The target is a DUF721 domain-containing protein from Porphyromonas.

Target sequence: MKRRYTSDKIDKVLQDATEEVSLLSAVKRYSDVYEAWLLSPLSQGLTESVEISFEGDDTILIICKSSVVWHRLNLSKESLRELFDETMREHGIKKIELKRV

Starting antibody Fv, numbered sequentially along each chain: VH: EVQLQESGPGLVQPSQSLSITCTVSGFLSTFHHDHWVRQSPGKGLEWLGVIQYDGSTDYNAAFISRLSISKDNSKSQVFFKMNSLQTNDTAIYFCVRTTASNRALQYWGQGTLVTVSA VL: DVLMTQTPLSLPVSLGDQASISCRSSQTAEYFNGFDYLEWYLQKPGQSPKLLIYKVLFRASGVPDRFSGSGSGTDFTLKISRVEAADLGVYYCFQRSNSTYTFGGGTKLEIK

Predicted complex (target, then binder):
């Protein structure tokens, strides 16, 4: 559930987060990366075939649900880096990894 | 550092056309949208239109008959043209660029004052 | 047309006070992927507006955590927990709704 938190509920959730990553910061990071993905033509036809996740504090993890999707995105790695460049700098993300299920 | 700079005519006579050029520097991505916003004492902030990364445009309905937005990505320039100006079009005109990550109006130019006076 | 109403129009405060600014819209904000598209901007005298909050809840880069947003649908609130001199200026809400982009009329935060 990622919608319409009140500030009181957000404060309580933040007290449960680690010092390095709060839950609100994690939701913001996900929201920023997912919106960037949806903005681009790279996501066309792939919304059901790709999951956006994170590994640690510094890696965007793109989980591809088939080898065909993985290869398509692997050929587009430079476009993925351009797409996420600003978002990665803002959130301290260092790399993008493609995985297949 | 991202910078947007508007260049416009300053003074325009009624019924003439307004052309403003926005030059963008320090922005590395091609995934962006560019908006135009104006500010006047009578109407405050008004959104005028957007040109999206793919070149498609949306305009405020009140301006659609006389407004045109275009761009030249190779020069990092966005162009604003509005026809048939009247005195109530006197305003500060801003170009504004979104980020890829939130679509918000993140990067603003300093604005250029356009005065429409006989 | 979308009408965005901000209250109050002027908000006199003492430094260190909490401030609360309301924005009400005649149409619901665009809702996408779990988030309403409503933003808050601060314009200081002689400057361009500066993004404070996007998607109701998220502070833009460099915005202090004394700024917080809340609300949904048609009713939204910006709170400033401890007003500083740097916070003085005019606050605008901004909404995206069915391809319509609309600013509120502004709220001036000023010293008593």
């Amino acid at each position: 559930m990622k919608r319409r938190y009140t500030s009181d509920k957000i404060d309580k959730v933040l007290q449960d987060a680690t010092e390095e990553v709060s839950l609100l910061s994690a939701v913001k990071r996900y929201s920023d990366v997912y919106e960037a993905w949806l903005l681009s033509p790279l996501s066309q036809g792939l919304t059901e075939s790709v999951e956006i996740s994170f590994e640690g504090d510094d890696t965007i993890l793109i989980i591809c649900k088939s080898s065909v999707v993985w290869h398509r995105l692997n050929l587009s790695k430079e476009s993925l880096r351009e797409l996420f460049d600003e978002t990665m700098r803002e959130h301290g993300i260092k790399k993008i990894e493609l995985k297949r299920v | 550092e991202v910078q947007l700079q508007e260049s416009g005519p300053g003074l325009v006579q009624p019924s003439q056309s307004l052309s403003i050029t926005c030059t963008v520097s320090g922005f590395l991505s091609t995934f962006h949208h560019d908006h135009w916003v104006r500010q006047s004492p009578g109407k405050g902030l008004e959104w005028l239109g957007v040109i999206q990364y793919d070149g498609s445009t949306d305009y405020n309905a009140a301006f659609i008959s006389r407004l045109s937005i275009s761009k030249d990505n190779s020069k990092s320039q966005v162009f604003f043209k509005m026809n048939s100006l009247q005195t109530n079009d006197t305003a500060i005109y801003f170009c504004v660029r979104t980020t890829a990550s939130n679509r918000a109006l993140q990067y603003w130019g300093q604005g250029t004052l356009v005065t429409v006076s006989a | 047309d979308v009408l965005m109403t901000q209250t109050p129009l002027s908000l006199p405060v003492s430094l260190g006070d909490q401030a609360s600014i309301s924005c009400r819209s005649s149409q619901t904000a665009e809702y996408f992927n779990g988030f309403d598209y409503l933003e808050w901007y601060l314009q200081k005298p002689g400057q361009s507006p500066k993004l404070l909050i996007y998607k109701v809840l998220f502070r833009a880069s460099g915005v202090p955590d004394r700024f917080s947003g809340s609300g949904s649908g048609t009713d939204f609130t910006l709170k400033i927990s401890r007003v500083e001199a740097a916070d003085l200026g005019v606050y605008y809400c901004f909404q995206r709704s069915n391809s319509t982009y609309t600013f509120g009329g502004g709220t001036k935060l000023e010293i008593k």

Every structure and outcome here is a computed prediction, not a measurement.

Can you explain what VL Y31W and VL Y54A together do to binding?

Prediction: They impair it severely, and the starting design remains the parent. VL Y31 in CDR-L1 lies against target R3 and R4, while the framework residue VL Y54 rests on target K28 and hydrogen-bonds to D32. The double mutant cannot be placed reliably on the target, and this step does not separate the two mutations.

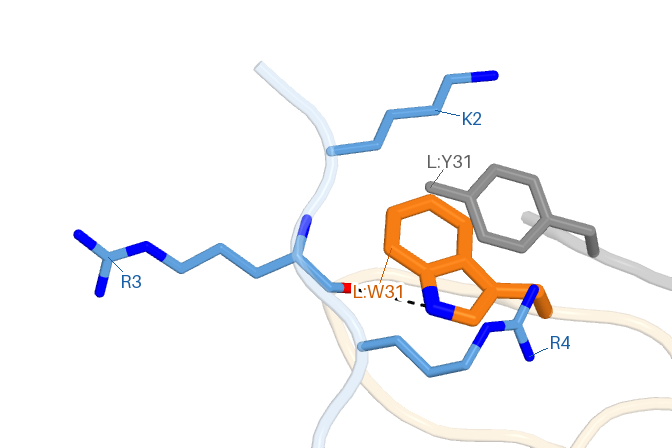
VL Y31W, with the old side chain in gray, the new one in orange and target K2, R3 and R4 in blue. The close-ups each come from a single predicted structure, whose polar contacts are dashed; the description keeps to bonds found in a majority of the models.

Would a variant with VH S29L and VL Y54E bind more weakly than the parent, or more strongly?

Prediction: Much more weakly, most likely, so both are dropped. VH S29 in CDR-H1 only grazes target E82 in the parent, and no dependable complex emerges for the variant. Glutamate at VL 54 would put a negative charge near target D32. Both pairs remove VL Y54, which suggests that it matters, though neither isolates it.

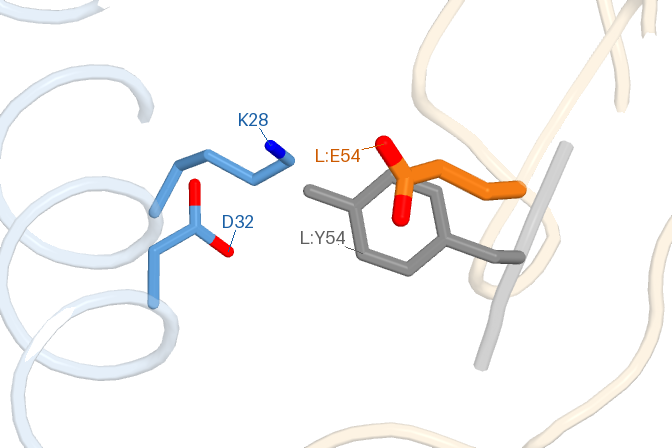
VL Y54E beside target K28 and D32.

Hypothetically, would VL S61W make this antibody worse at binding, or better?

Prediction: Neither, and the parent stays. Serine and tryptophan at this CDR-L2 position both just brush target E90, so the added bulk appears to find little use.

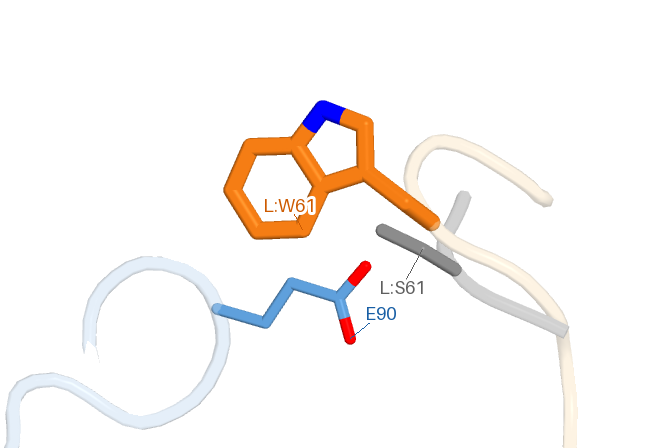
VL S61W near target E90.

What does VL F58W do to the strength of the complex?

Prediction: It weakens it, so phenylalanine stays. In CDR-L2, VL F58 sits against L24, V27, K28 and S31 on a target helix. Tryptophan keeps only V27 and K28, and among shifts elsewhere, VH R103 loses its salt bridge to target E35. The larger ring may fit poorly enough to displace the antibody.

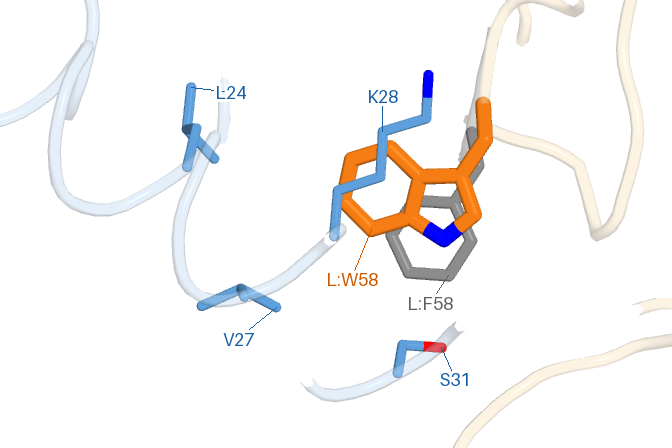
VL F58W with target L24, V27, K28 and S31.

How does VH Y53W change affinity for the target?

Prediction: It probably leaves it unchanged, and is not kept. Tryptophan preserves this CDR-H2 position's contact with target P41 and adds a hydrogen bond to the L39 backbone. However, VH H33 loses contact with target L39, and VL Y31 with target R3, which may offset the gain.

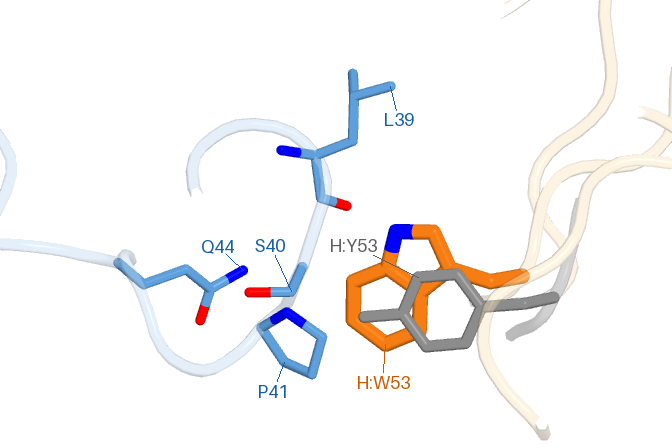
VH Y53W alongside target L39, S40, P41 and Q44.

Can you explain what VL F58T does to binding?

Prediction: It impairs it greatly and is discarded. Without the ring that covers target L24, V27, K28 and S31, no reliable binding arrangement is found. Threonine is probably too small and polar for this patch, where tryptophan seems too large.

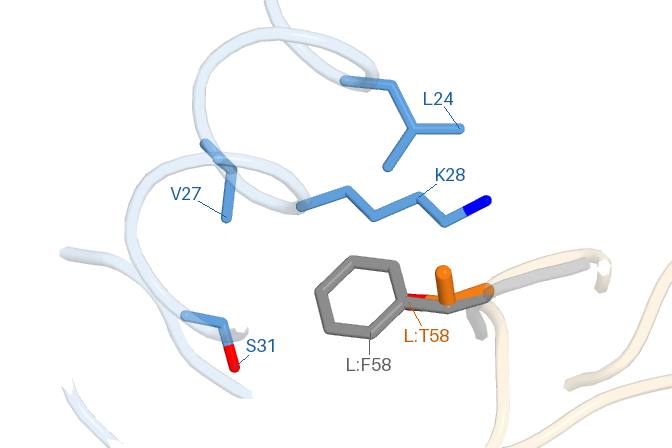
VL F58T overlaid on the parent's pose, with target L24, V27, K28 and S31.

Would the VL Y37N variant bind more weakly than the parent, or more strongly?

Prediction: More weakly, most likely, so tyrosine stays. VL Y37 in CDR-L1 both leans on target E35 and hydrogen-bonds to it. Asparagine makes no lasting contact, presumably because it is too short. VH H33 and S101 also lose contacts, although VL F32 gains some.

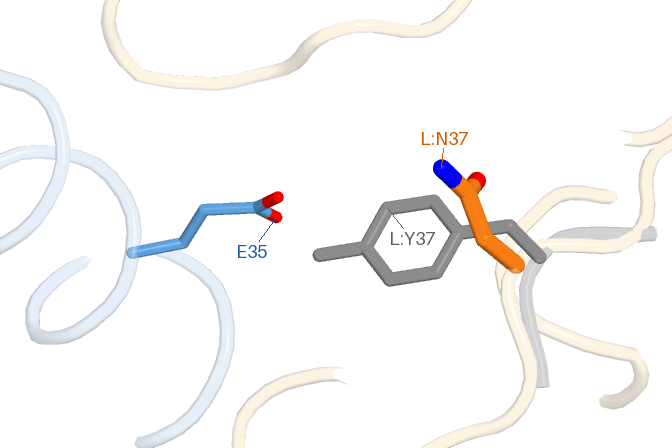
VL Y37N near target E35.

Hypothetically, would VL Y31I make binding worse, or better?

Prediction: Better, and this variant becomes the parent. Tyrosine lies against target R3 and R4, whereas isoleucine only skims R4. Neighboring VL F32 gains contact with target E35, while VH H33 loses target L39. The loop may settle more comfortably, but the contacts do not clearly explain the gain.

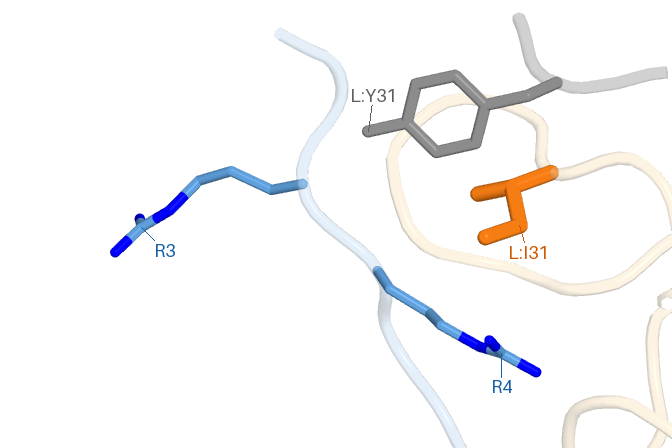
VL Y31I beside target R3 and R4.

What does VL N33L do to the strength of the complex?

Prediction: It strengthens it and is carried forward with VL Y31I. Asparagine at this CDR-L1 position meets only target Y34, while leucine also reaches S7, I10, Y30 and S31. A nonpolar side chain plausibly suits the target's isoleucine and tyrosine rings better than an amide does.

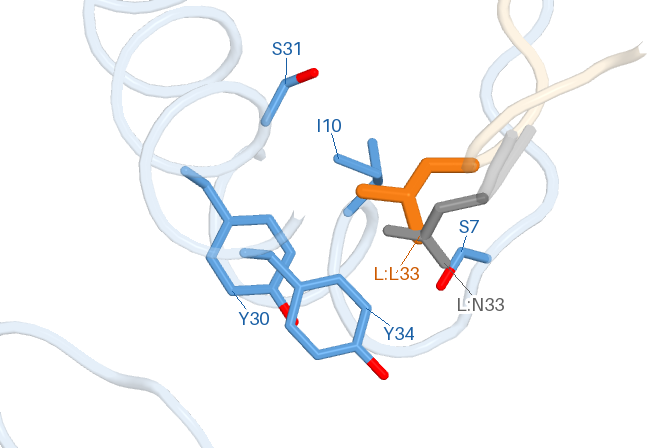
VL N33L among target S7, I10, Y30, S31 and Y34.

How does VH S101A change affinity?

Prediction: It probably leaves it unchanged, so serine stays. In the current parent, this CDR-H3 residue lightly touches target D32, E35, A36 and T87. Alanine does much the same and also grazes S31, suggesting that the hydroxyl contributes little.

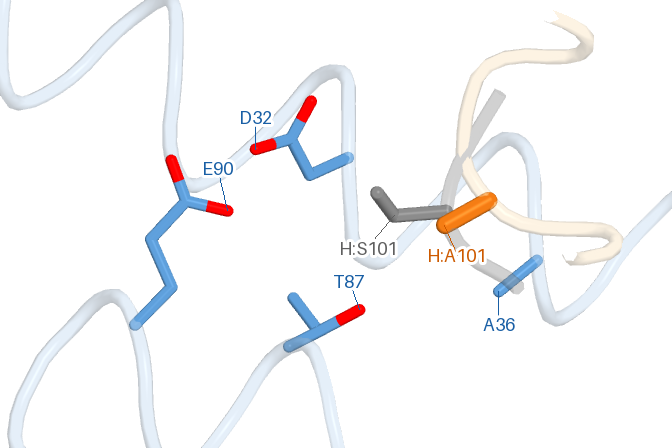
VH S101A with target D32, A36, T87 and E90.

Can you explain what VH S101F does to binding?

Prediction: It leaves binding about the same and is not adopted. The ring replaces serine's glancing contacts with packing against target D32, E86, T87 and E90. Meanwhile, VH R103 trades its salt bridge with target E35 for simple contact. Covering acidic groups with a nonpolar ring may cost as much as the packing earns.

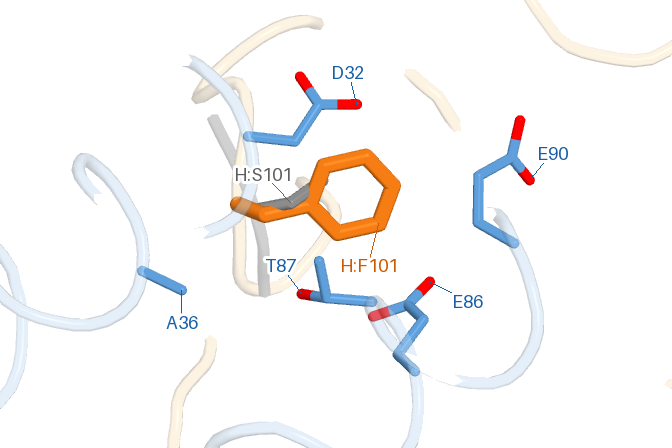
VH S101F with target D32, A36, E86, T87 and E90.

Would a variant with VH S101Y and VL F58A bind more weakly than the parent, or more strongly?

Prediction: Far more weakly, most likely, and neither is kept. The variant has no trustworthy placement on the target. Since VH 101 tolerates phenylalanine and VL 58 does not tolerate threonine, losing the ring against the target helix is the likelier cause, though the pair cannot prove it.

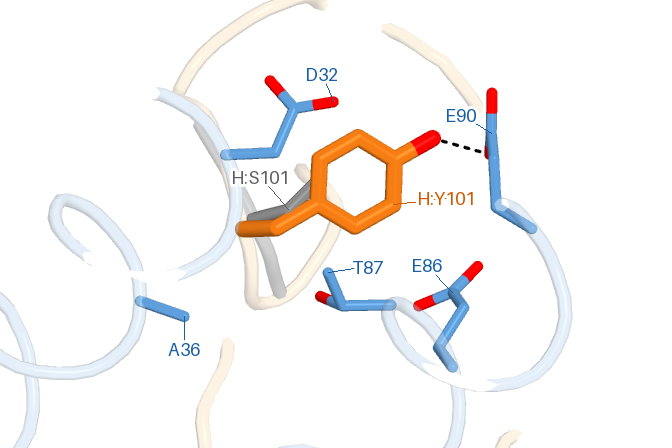
VH S101Y near target D32, A36, E86, T87 and E90.

Hypothetically, would VH T30M make binding worse, or better?

Prediction: Neither, so threonine stays. VH T30 in CDR-H1 touches target E82 and hydrogen-bonds to it through both backbone and side chain. Methionine keeps just the backbone bond, while VH S29 gains contact with E82, perhaps compensating.

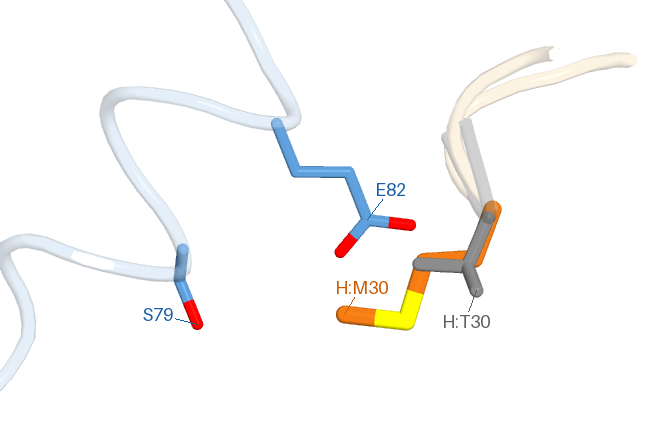
VH T30M beside target S79 and E82.

What does VH R103A do to the strength of the complex?

Prediction: Nothing notable, and the parent stays. This CDR-H3 arginine forms a salt bridge with target E35 and rests on L39, both of which alanine hardly reaches. The bridge may be dispensable because VL Y37 and K55 also engage target E35.

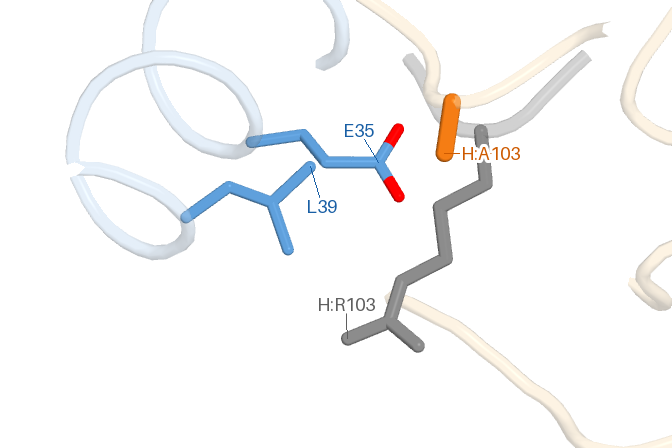
VH R103A with target E35 and L39.

How does VL R59A change affinity?

Prediction: It probably leaves it unchanged, and is not retained. This CDR-L2 residue hydrogen-bonds to target K28 through its own backbone, and alanine preserves that bond.

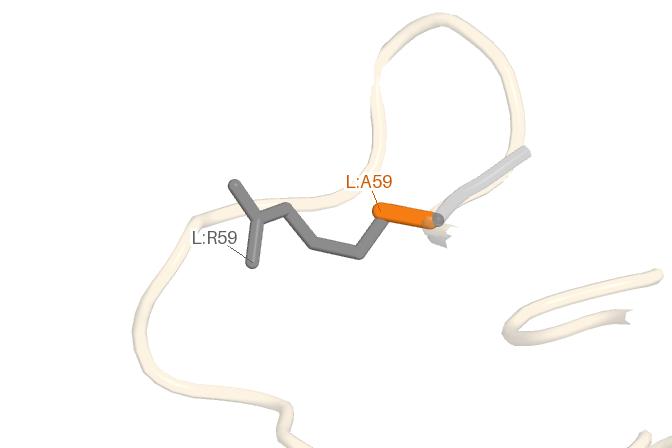
VL R59A, with no target residue close enough to be drawn.

Can you explain what VL L33W does to binding?

Prediction: It impairs it, so leucine stays. Tryptophan retains all of leucine's partners, adds target K9 and hydrogen-bonds to S7. The salt bridge from VH R103 to target E35 disappears, but VH R103A suggests that this alone costs little. The contacts leave the decline unexplained, though crowding is possible.

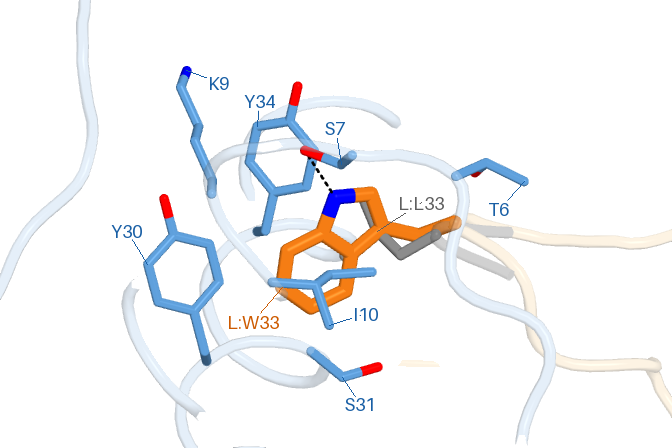
VL L33W among target S7, K9, I10, Y30, S31 and Y34.

Would a variant with VH A100L and VH R103Q bind more weakly than the parent, or more strongly?

Prediction: More strongly, most likely, and both are carried forward. In CDR-H3, VH A100 only grazes target A36 and L83, whereas leucine nestles against A36, L39 and S40. VH Q103 replaces the salt bridge to target E35 with a hydrogen bond and stays against L39. Elsewhere, VH S29 and Y53 gain hydrogen bonds to the target backbone, and VL L57 meets target L24. Better nonpolar filling is a plausible reason, but neither mutation is tested alone.

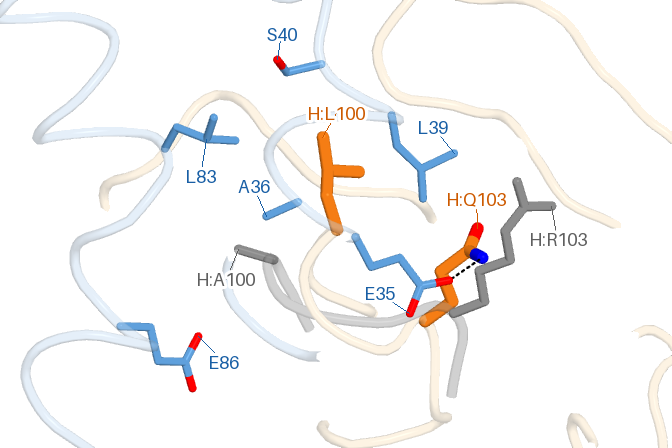
VH A100L and R103Q with target E35, A36, L39, S40, L83 and E86.

Hypothetically, would VH T99S with VL F35L make binding worse, or better?

Prediction: Neither, so the parent stays. In CDR-H3, serine turns a faint touch on target E86 into a hydrogen bond. In CDR-L1, leucine gives up phenylalanine's contacts with target I10 and V27 and merely brushes S31. Other CDR-H3 residues gain contacts while CDR-H1 and CDR-H2 lose some, so the effects may cancel.

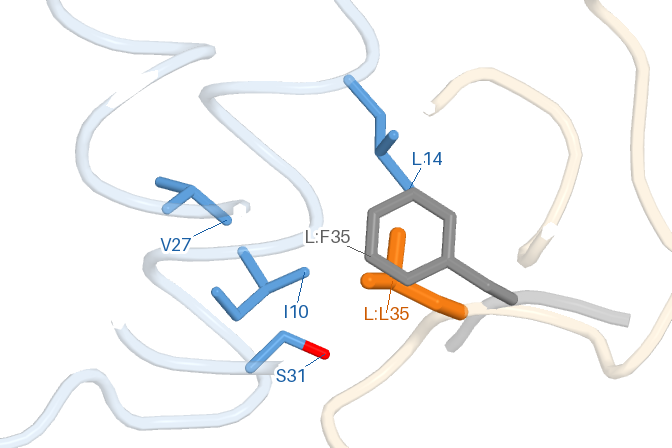
VL F35L near target I10, L14, V27 and S31.

The best design combines VL Y31I, VL N33L, VH A100L and VH R103Q. It is predicted to bind far better than the starting antibody, with a confidently modelled interface.

Final sequence: VH: EVQLQESGPGLVQPSQSLSITCTVSGFLSTFHHDHWVRQSPGKGLEWLGVIQYDGSTDYNAAFISRLSISKDNSKSQVFFKMNSLQTNDTAIYFCVRTTLSNQALQYWGQGTLVTVSA VL: DVLMTQTPLSLPVSLGDQASISCRSSQTAEIFLGFDYLEWYLQKPGQSPKLLIYKVLFRASGVPDRFSGSGSGTDFTLKISRVEAADLGVYYCFQRSNSTYTFGGGTKLEIK

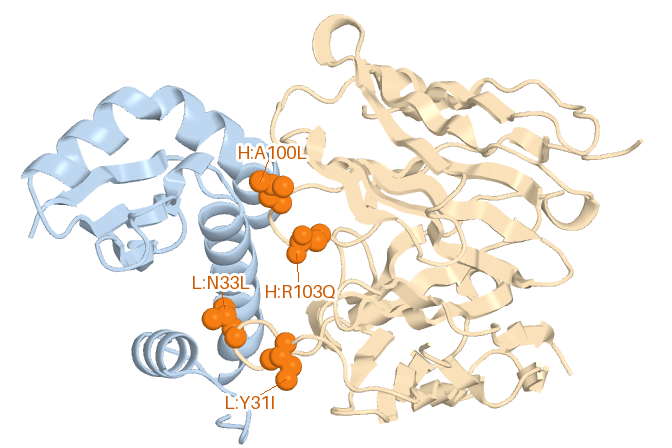
The whole final complex, with the target in pale blue, the antibody in pale orange and the side chains that differ from the start as orange spheres.

Against this target, the predictions favor well-sized nonpolar side chains on its helical surfaces. VL 58 prefers phenylalanine against target L24, V27, K28 and S31, and VL 33 prefers leucine beside target I10, Y30 and Y34. Isoleucine is favored over tyrosine at VL 31. Leucine at VH 100 and glutamine at VH 103 are favored as a pair around target E35, A36 and L39.

The predictions also favor keeping tyrosines that reach acidic groups: VL Y37 for target E35 and, on evidence from paired mutations only, VL Y54 for target D32. They argue against shrinking VL 58 or VL 37, and against tryptophan at VL 33 or VL 58. Extra bulk at VL 61, VH 53 or VH 101 brings no expected gain in affinity, and the salt bridge from VH 103 appears optional.